The target is a NifB/NifX family molybdenum-iron cluster-binding protein from Bacteroidota.

Target sequence: MKIAIAASENHVKSQVDPHFGRCDWYCFFDTDTKQIEFVENTFRHHIEKAGCEAVDFMSGTGINIAIAGRFGSKVVEAFRANKIQMIVPEKAKTIEEIINQIK

Starting nanobody, numbered sequentially along the chain: QVQLQESGGGLVQPGGSLRLSCTASESLSDFYITGWYRQISGKERELVARIYGGNGRTDYSDSVKGRFTITRDNTKNTVYLQMNSLKRGDTAVYYCNAGRVVSKRPEEIWGQGTQVTVSS

All the structures and binding changes described here are computed predictions, not measurements.

## Variant 1: CDR2 and CDR3

The nanobody takes four mutations: Y to F at position 52, R to K at 57, K to R at 104 and P to N at 106. Predicted affinity falls steeply, and no reliable complex emerges. In the starting design, Y52 and R57 hydrogen-bond to the target's D56 and N82, K104 lies against its W25, and P106 nestles among its V39, T42, F43 and F57. Putting polar asparagine in that largely hydrophobic patch looks the harshest change, though this variant cannot isolate it.

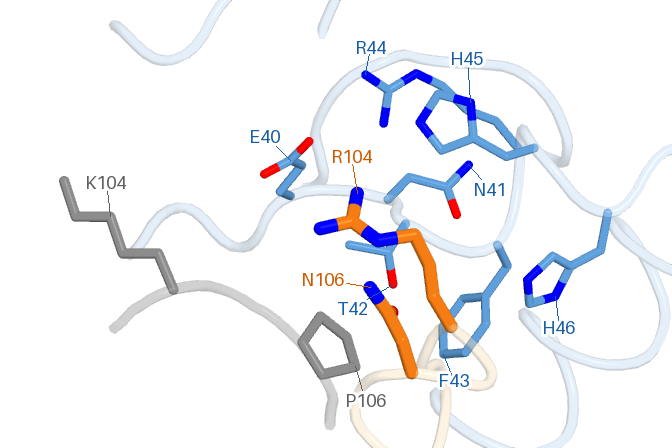
P106N and K104R laid onto the earlier pose near target E40, T42 and F43, with old side chains gray, new ones orange and target residues blue. In every panel, a dashed line is a polar contact in that particular model; only those that persist from model to model count as bonds in the text.

## Variant 2: all three loops

Changing Y to K at position 32, R to L at 50, R to Y at 57 and V to T at 101 is predicted to diminish binding severely. The binder's Y32 and V101 both rest on target F57, and both become more polar, while R50 gives up the charge that pairs with target D56. Any of these could explain why the model finds no convincing pose.

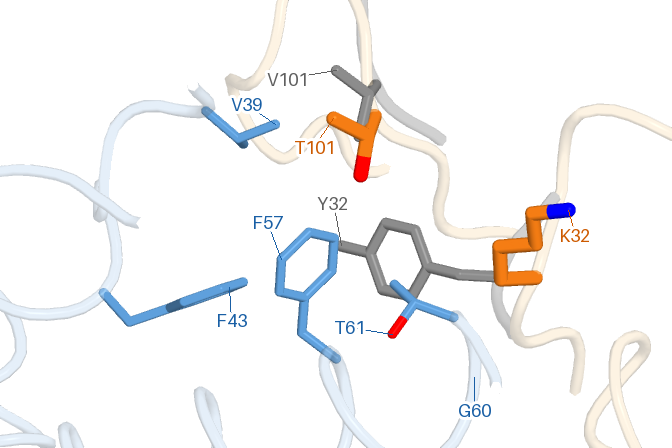
Y32K and V101T laid onto the earlier pose beside target V39, F57 and G60.

## Variant 3: position 99

G to R at position 99, in CDR3, is predicted to boost binding. The glycine had no stable contact, whereas the arginine forms a salt bridge with D56 on a target helix, and binder I33 now packs against that aspartate too. A second positive charge alongside the binder's R50 plausibly suits this acidic spot. This becomes the best design so far.

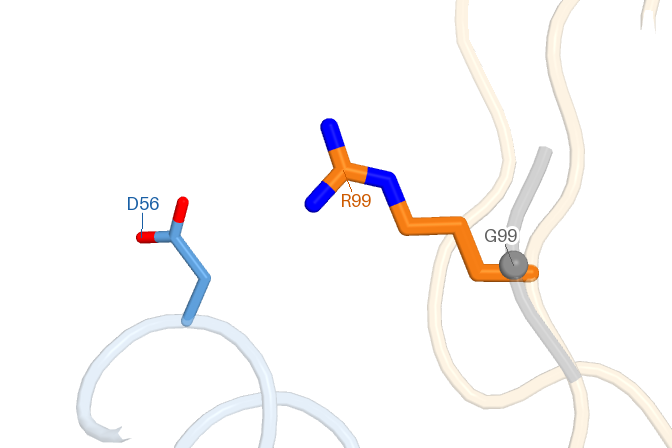
G99R with target D56.

## Variant 4: position 32

With Y to L at position 32, in CDR1, the nanobody is predicted to bind much worse and cannot be placed with confidence. The tyrosine lay across target F57 and G60. Leucine is hydrophobic but shorter and not flat, so I suspect this stretch of helix needs the ring's shape.

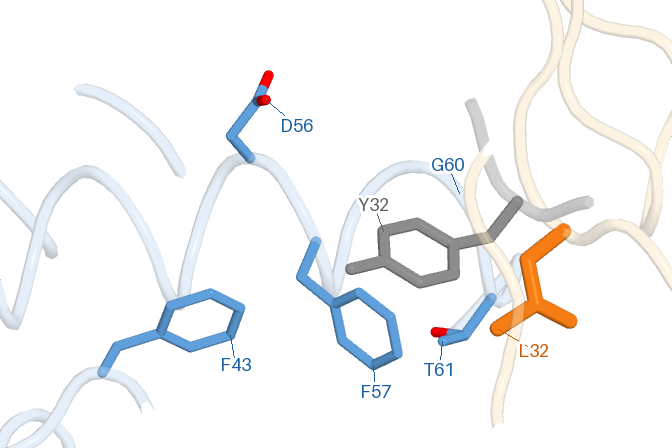
Y32L near target F57, G60 and T61.

## Variant 5: position 106

Predicted affinity falls sharply with P to I at position 106. The CDR3 proline fitted against target V39, T42, F43 and F57, and isoleucine yields no dependable pose. Hydrophobicity alone seems insufficient: proline's compact ring, or its restraint on the loop backbone, probably matters.

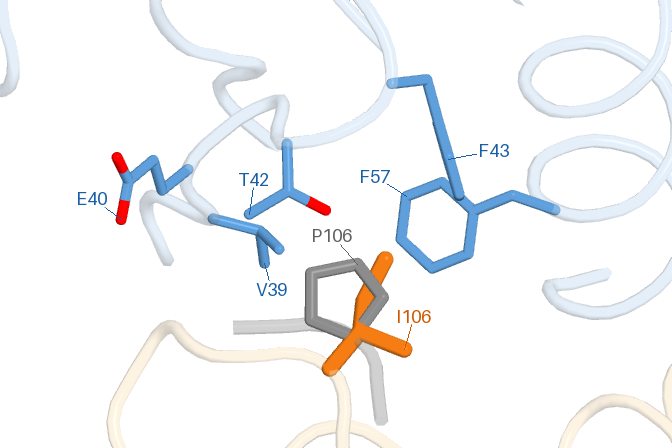
P106I beside target V39, T42, F43 and F57.

## Variant 6: position 52

Y to N at position 52, in CDR2, is predicted to diminish binding. In the best design so far, the tyrosine packs against target S59 and G60. Asparagine still touches S59 and hydrogen-bonds to it and to the G60 backbone, while binder N55 gains a hydrogen bond to target N82. Those bonds, which must compete with water, apparently do not repay the loss of the ring.

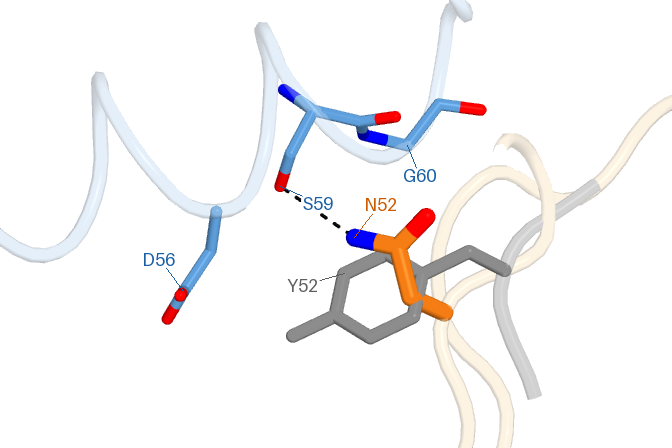
Y52N with target D56, S59 and G60.

## Variant 7: CDR2 and position 99

This variant combines R to H at position 50, G to Q at 54, R to Y at 57 and R to T at 99. It is predicted to bind far worse, with no trustworthy pose. Both arginines that paired with target D56 are gone, as is the one that reached target N82. Glutamine may also crowd the place where binder G54 makes a backbone hydrogen bond with target G60, but the effects cannot be separated.

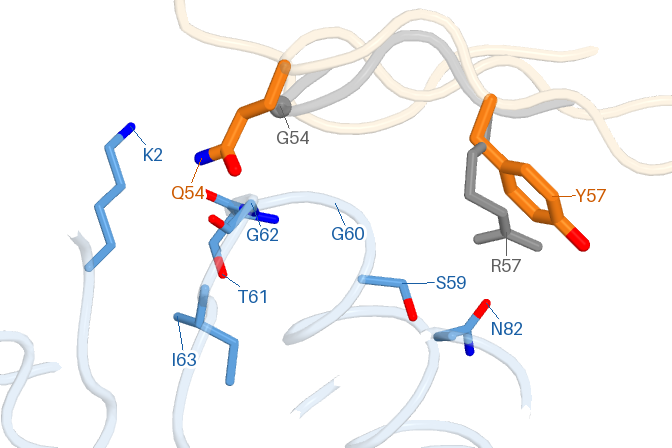
R57Y and G54Q laid onto the earlier pose near target S59, G60 and N82.

## Variant 8: position 52

Predicted affinity rises with Y to F at position 52. Where tyrosine packed against target S59 and G60, phenylalanine covers D56 as well. Taken with the asparagine result, this suggests that the ring does the work and the hydroxyl is dispensable. F52 joins R99 in the best design so far.

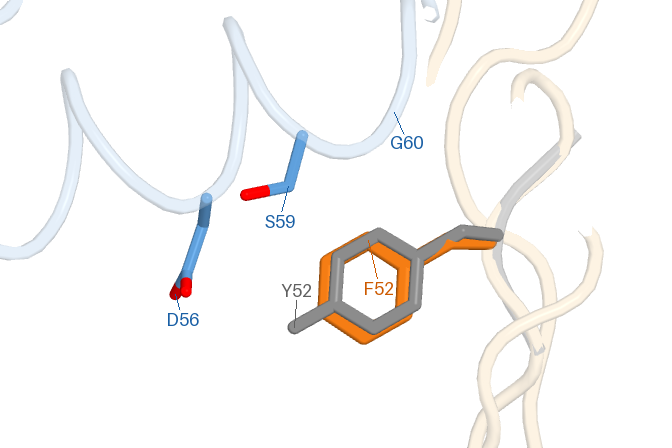
Y52F against target D56, S59 and G60.

## Variant 9: CDR2 and CDR3

Together, N to H at position 55, R to L at 57, K to Q at 104 and R to K at 105 are predicted to diminish binding greatly, and the pose becomes uncertain. Binder N55 only grazed target S59, so the other sites look more suspect. Leucine cannot keep the side-chain hydrogen bond to target N82, glutamine may cover target W25 less well, and lysine may not reproduce arginine's salt bridge with target E40.

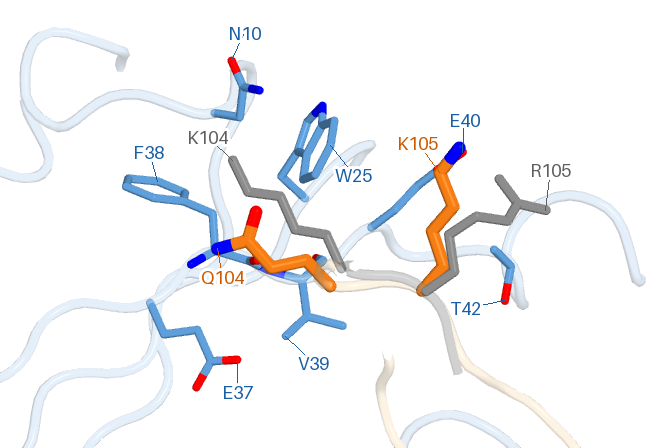
K104Q and R105K laid onto the earlier pose near target W25, E40 and T42.

## Variant 10: position 104

K to R at position 104 leaves predicted affinity essentially unchanged. Both long, basic side chains lie against W25 on a target strand, and both allow the same backbone hydrogen bond to target E40. The best design so far keeps its lysine.

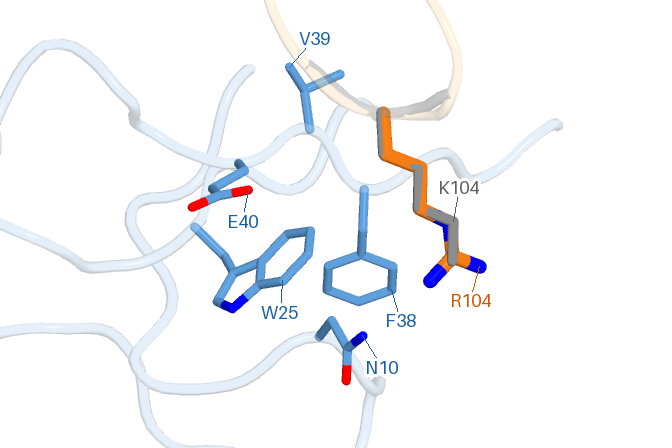
K104R beside target W25, F38 and E40.

## Variant 11: CDR1 and CDR3

With D to N at position 30, V to L at 101, S to N at 103 and K to S at 104, predicted affinity falls a long way. Binder positions 30 and 103 make no lasting contact before or after, and L101 touches target V39 and F57 just as valine did. Serine at 104 keeps the backbone bond to target E40 and adds a hydrogen bond to the F38 backbone, but no longer covers W25. That lost packing is a plausible cause, though not an isolated one.

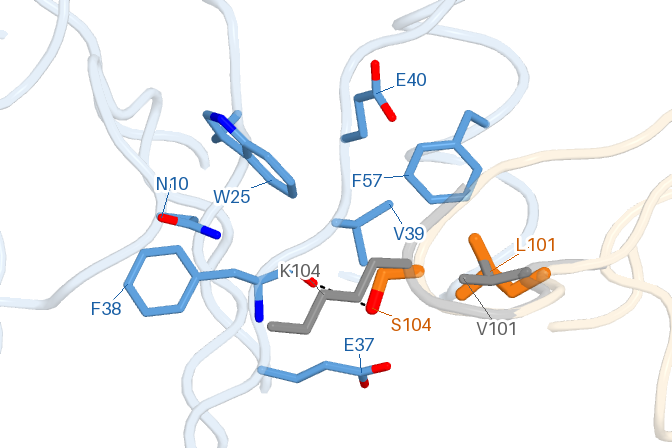
K104S and V101L near target W25, F38, V39 and F57.

## Variant 12: all three loops

A nanobody carrying Y to R at position 32, G to Y at 54, N to K at 55 and K to E at 104 is predicted to bind much worse. No credible pose remains, so the reasons are conjecture. It loses the ring over target F57, adds bulk where its backbone meets target G60, and brings a negative charge close to target E40.

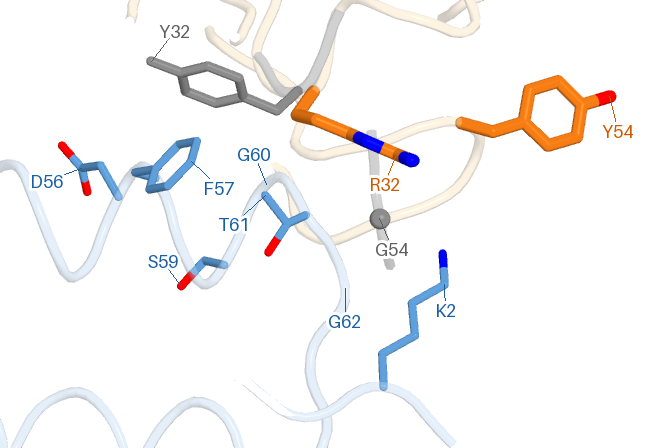
Y32R and G54Y laid onto the earlier pose near target F57 and G60.

## Variant 13: position 53

G to I at position 53, in CDR2, is predicted to boost binding. Isoleucine, like glycine, only brushes target G60, so direct packing does not explain the gain. Nearby binder N55, however, picks up a hydrogen bond to the backbone of target S59, perhaps because the less flexible residue steadies the loop. I53 is carried forward.

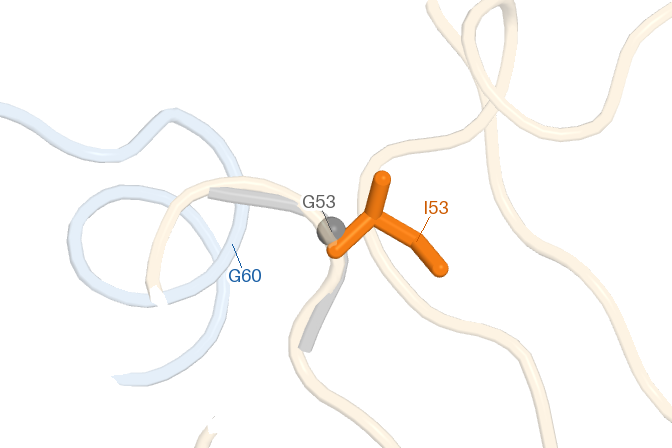
G53I next to target G60.

## Variant 14: position 57

R to P at position 57 makes predicted affinity fall drastically, and the model cannot settle on a complex. The binder's arginine hydrogen-bonded to target N82. Proline has no donor to offer and may also distort the CDR2 backbone.

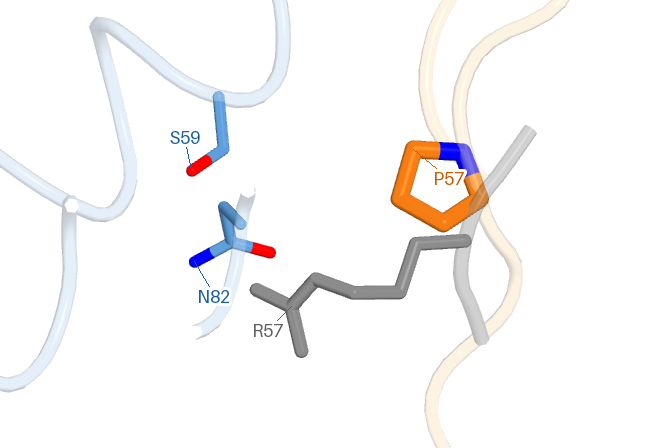
R57P near target S59 and N82.

## Variant 15: all three loops

The mutations are L to I at position 28, T to I at 34, R to K at 57 and K to R at 104, and the variant is predicted to bind better. Neither CDR1 position holds a contact before or after. Binder K57 preserves the hydrogen bond to target N82, and R104 keeps the contacts with target W25 and E40 while extending onto F38. Since arginine at 104 was neutral on its own earlier, the gain cannot simply be assigned to it. All four enter the best design so far.

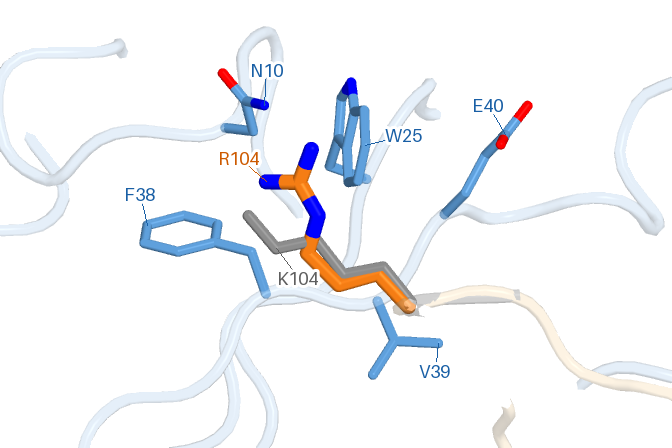
K104R with target W25, F38 and E40.

## Variant 16: all three loops

Y to W at position 32, I to T at 33, R to Y at 50 and R to G at 104 are jointly predicted to diminish binding heavily, leaving no reliable pose. Tryptophan may be too large for the tyrosine's place on target F57 and G60. The other changes alter the packing on target D56, remove a salt bridge to it, and strip away the side chain covering target W25 and F38.

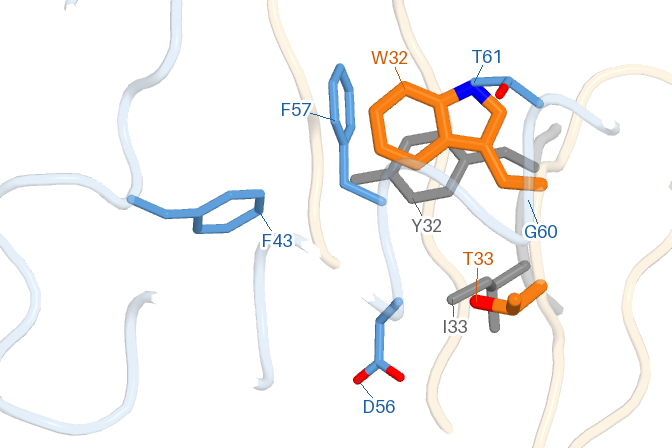
Y32W and I33T near target D56, F57 and G60.

## Variant 17: position 105

Predicted affinity falls with R to N at position 105, in CDR3. Arginine packed along target E40 and T42 and formed a salt bridge with the glutamate. The short, neutral asparagine scarcely reaches either, and binder P106 loses its contact with T42 too. Both length and charge appear useful here.

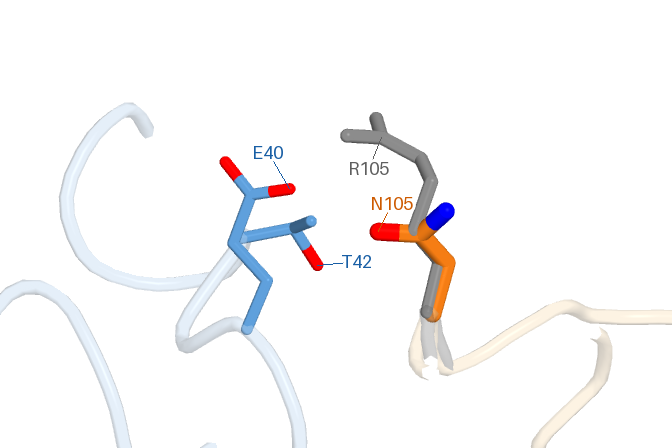
R105N beside target E40 and T42.

## Variant 18: CDR2 and CDR3

With R to L at position 50, F to N at 52, I to F at 53 and R to Y at 104, the design is predicted to bind far worse. The nanobody shifts on the target. Its L50 and F53 hold no contact, N52 hydrogen-bonds to target D56 in place of the ring's packing, and Y104 leaves target W25, F38 and E40 for F28 and T61. Binder Y32 and V101 gain contacts on the target helix, but the hydrogen bonds from binder G54, N55 and K57 disappear. The new packing seems a poor trade for CDR2's hold.

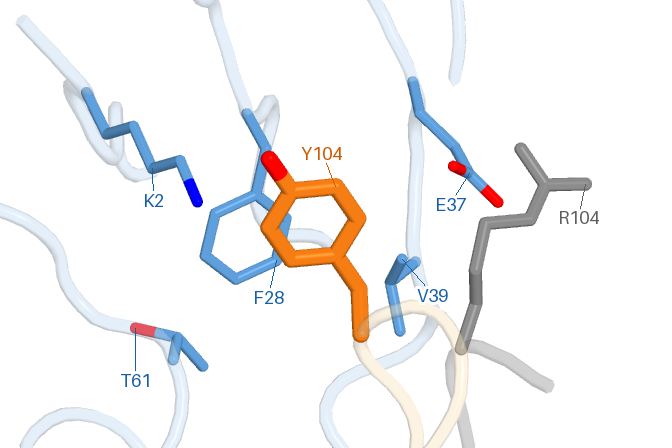
R104Y, with the old binder laid onto the new pose, near target F28, V39 and T61.

## Variant 19: position 58

T to I at position 58, in CDR2, makes no appreciable difference to predicted binding. Neither residue maintains a contact with the target, and the threonine stays.

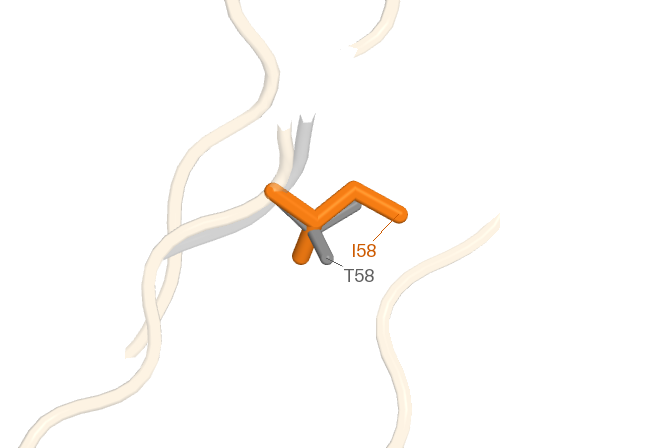
T58I, with no target residue close enough to be drawn.

## The final design

The best overall is variant 15, which is predicted to bind far better than the start and has a confidently modelled interface. It carries I28, I34, F52, I53, K57, R99 and R104.

Final sequence: QVQLQESGGGLVQPGGSLRLSCTASESISDFYIIGWYRQISGKERELVARIFIGNGKTDYSDSVKGRFTITRDNTKNTVYLQMNSLKRGDTAVYYCNARRVVSRRPEEIWGQGTQVTVSS

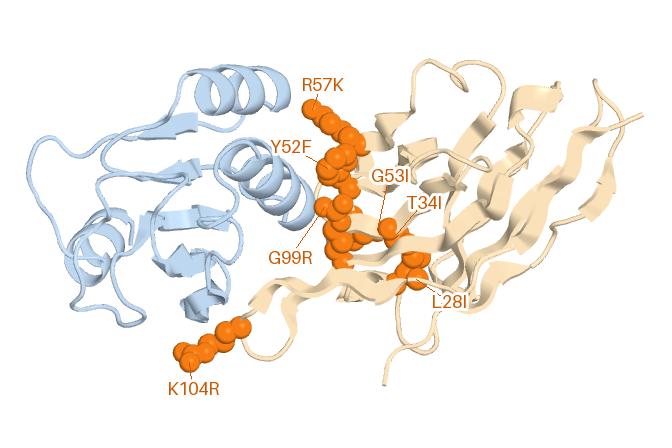
The final complex, with the target pale blue, the binder pale orange and side chains that differ from the start as orange spheres.

## What this target wants

Along the target helix from D56 to G60, the predictions favor flat rings and positive charge: tyrosine at binder position 32, phenylalanine at 52, and R50 paired with D56, against which binder I33 also packs. Arginine is favored over glycine at 99, although its salt bridge is not among the final design's steady contacts. In CDR2, G54 and N55 hydrogen-bond to the target backbone, perhaps helped by I53, and lysine or arginine at 57 reaches target N82.

On the neighboring strands and loop, the predictions favor a long basic side chain at binder position 104 over target W25, arginine at 105 for target E40, and V101 and P106 against the hydrophobic patch around target V39 and F57.

The clearest things to avoid are leucine at binder position 32, asparagine at 52 or 105, proline at 57 and isoleucine at 106, each predicted to weaken binding on its own. Every variant that replaces R50 is also predicted to bind far worse, though always alongside other mutations.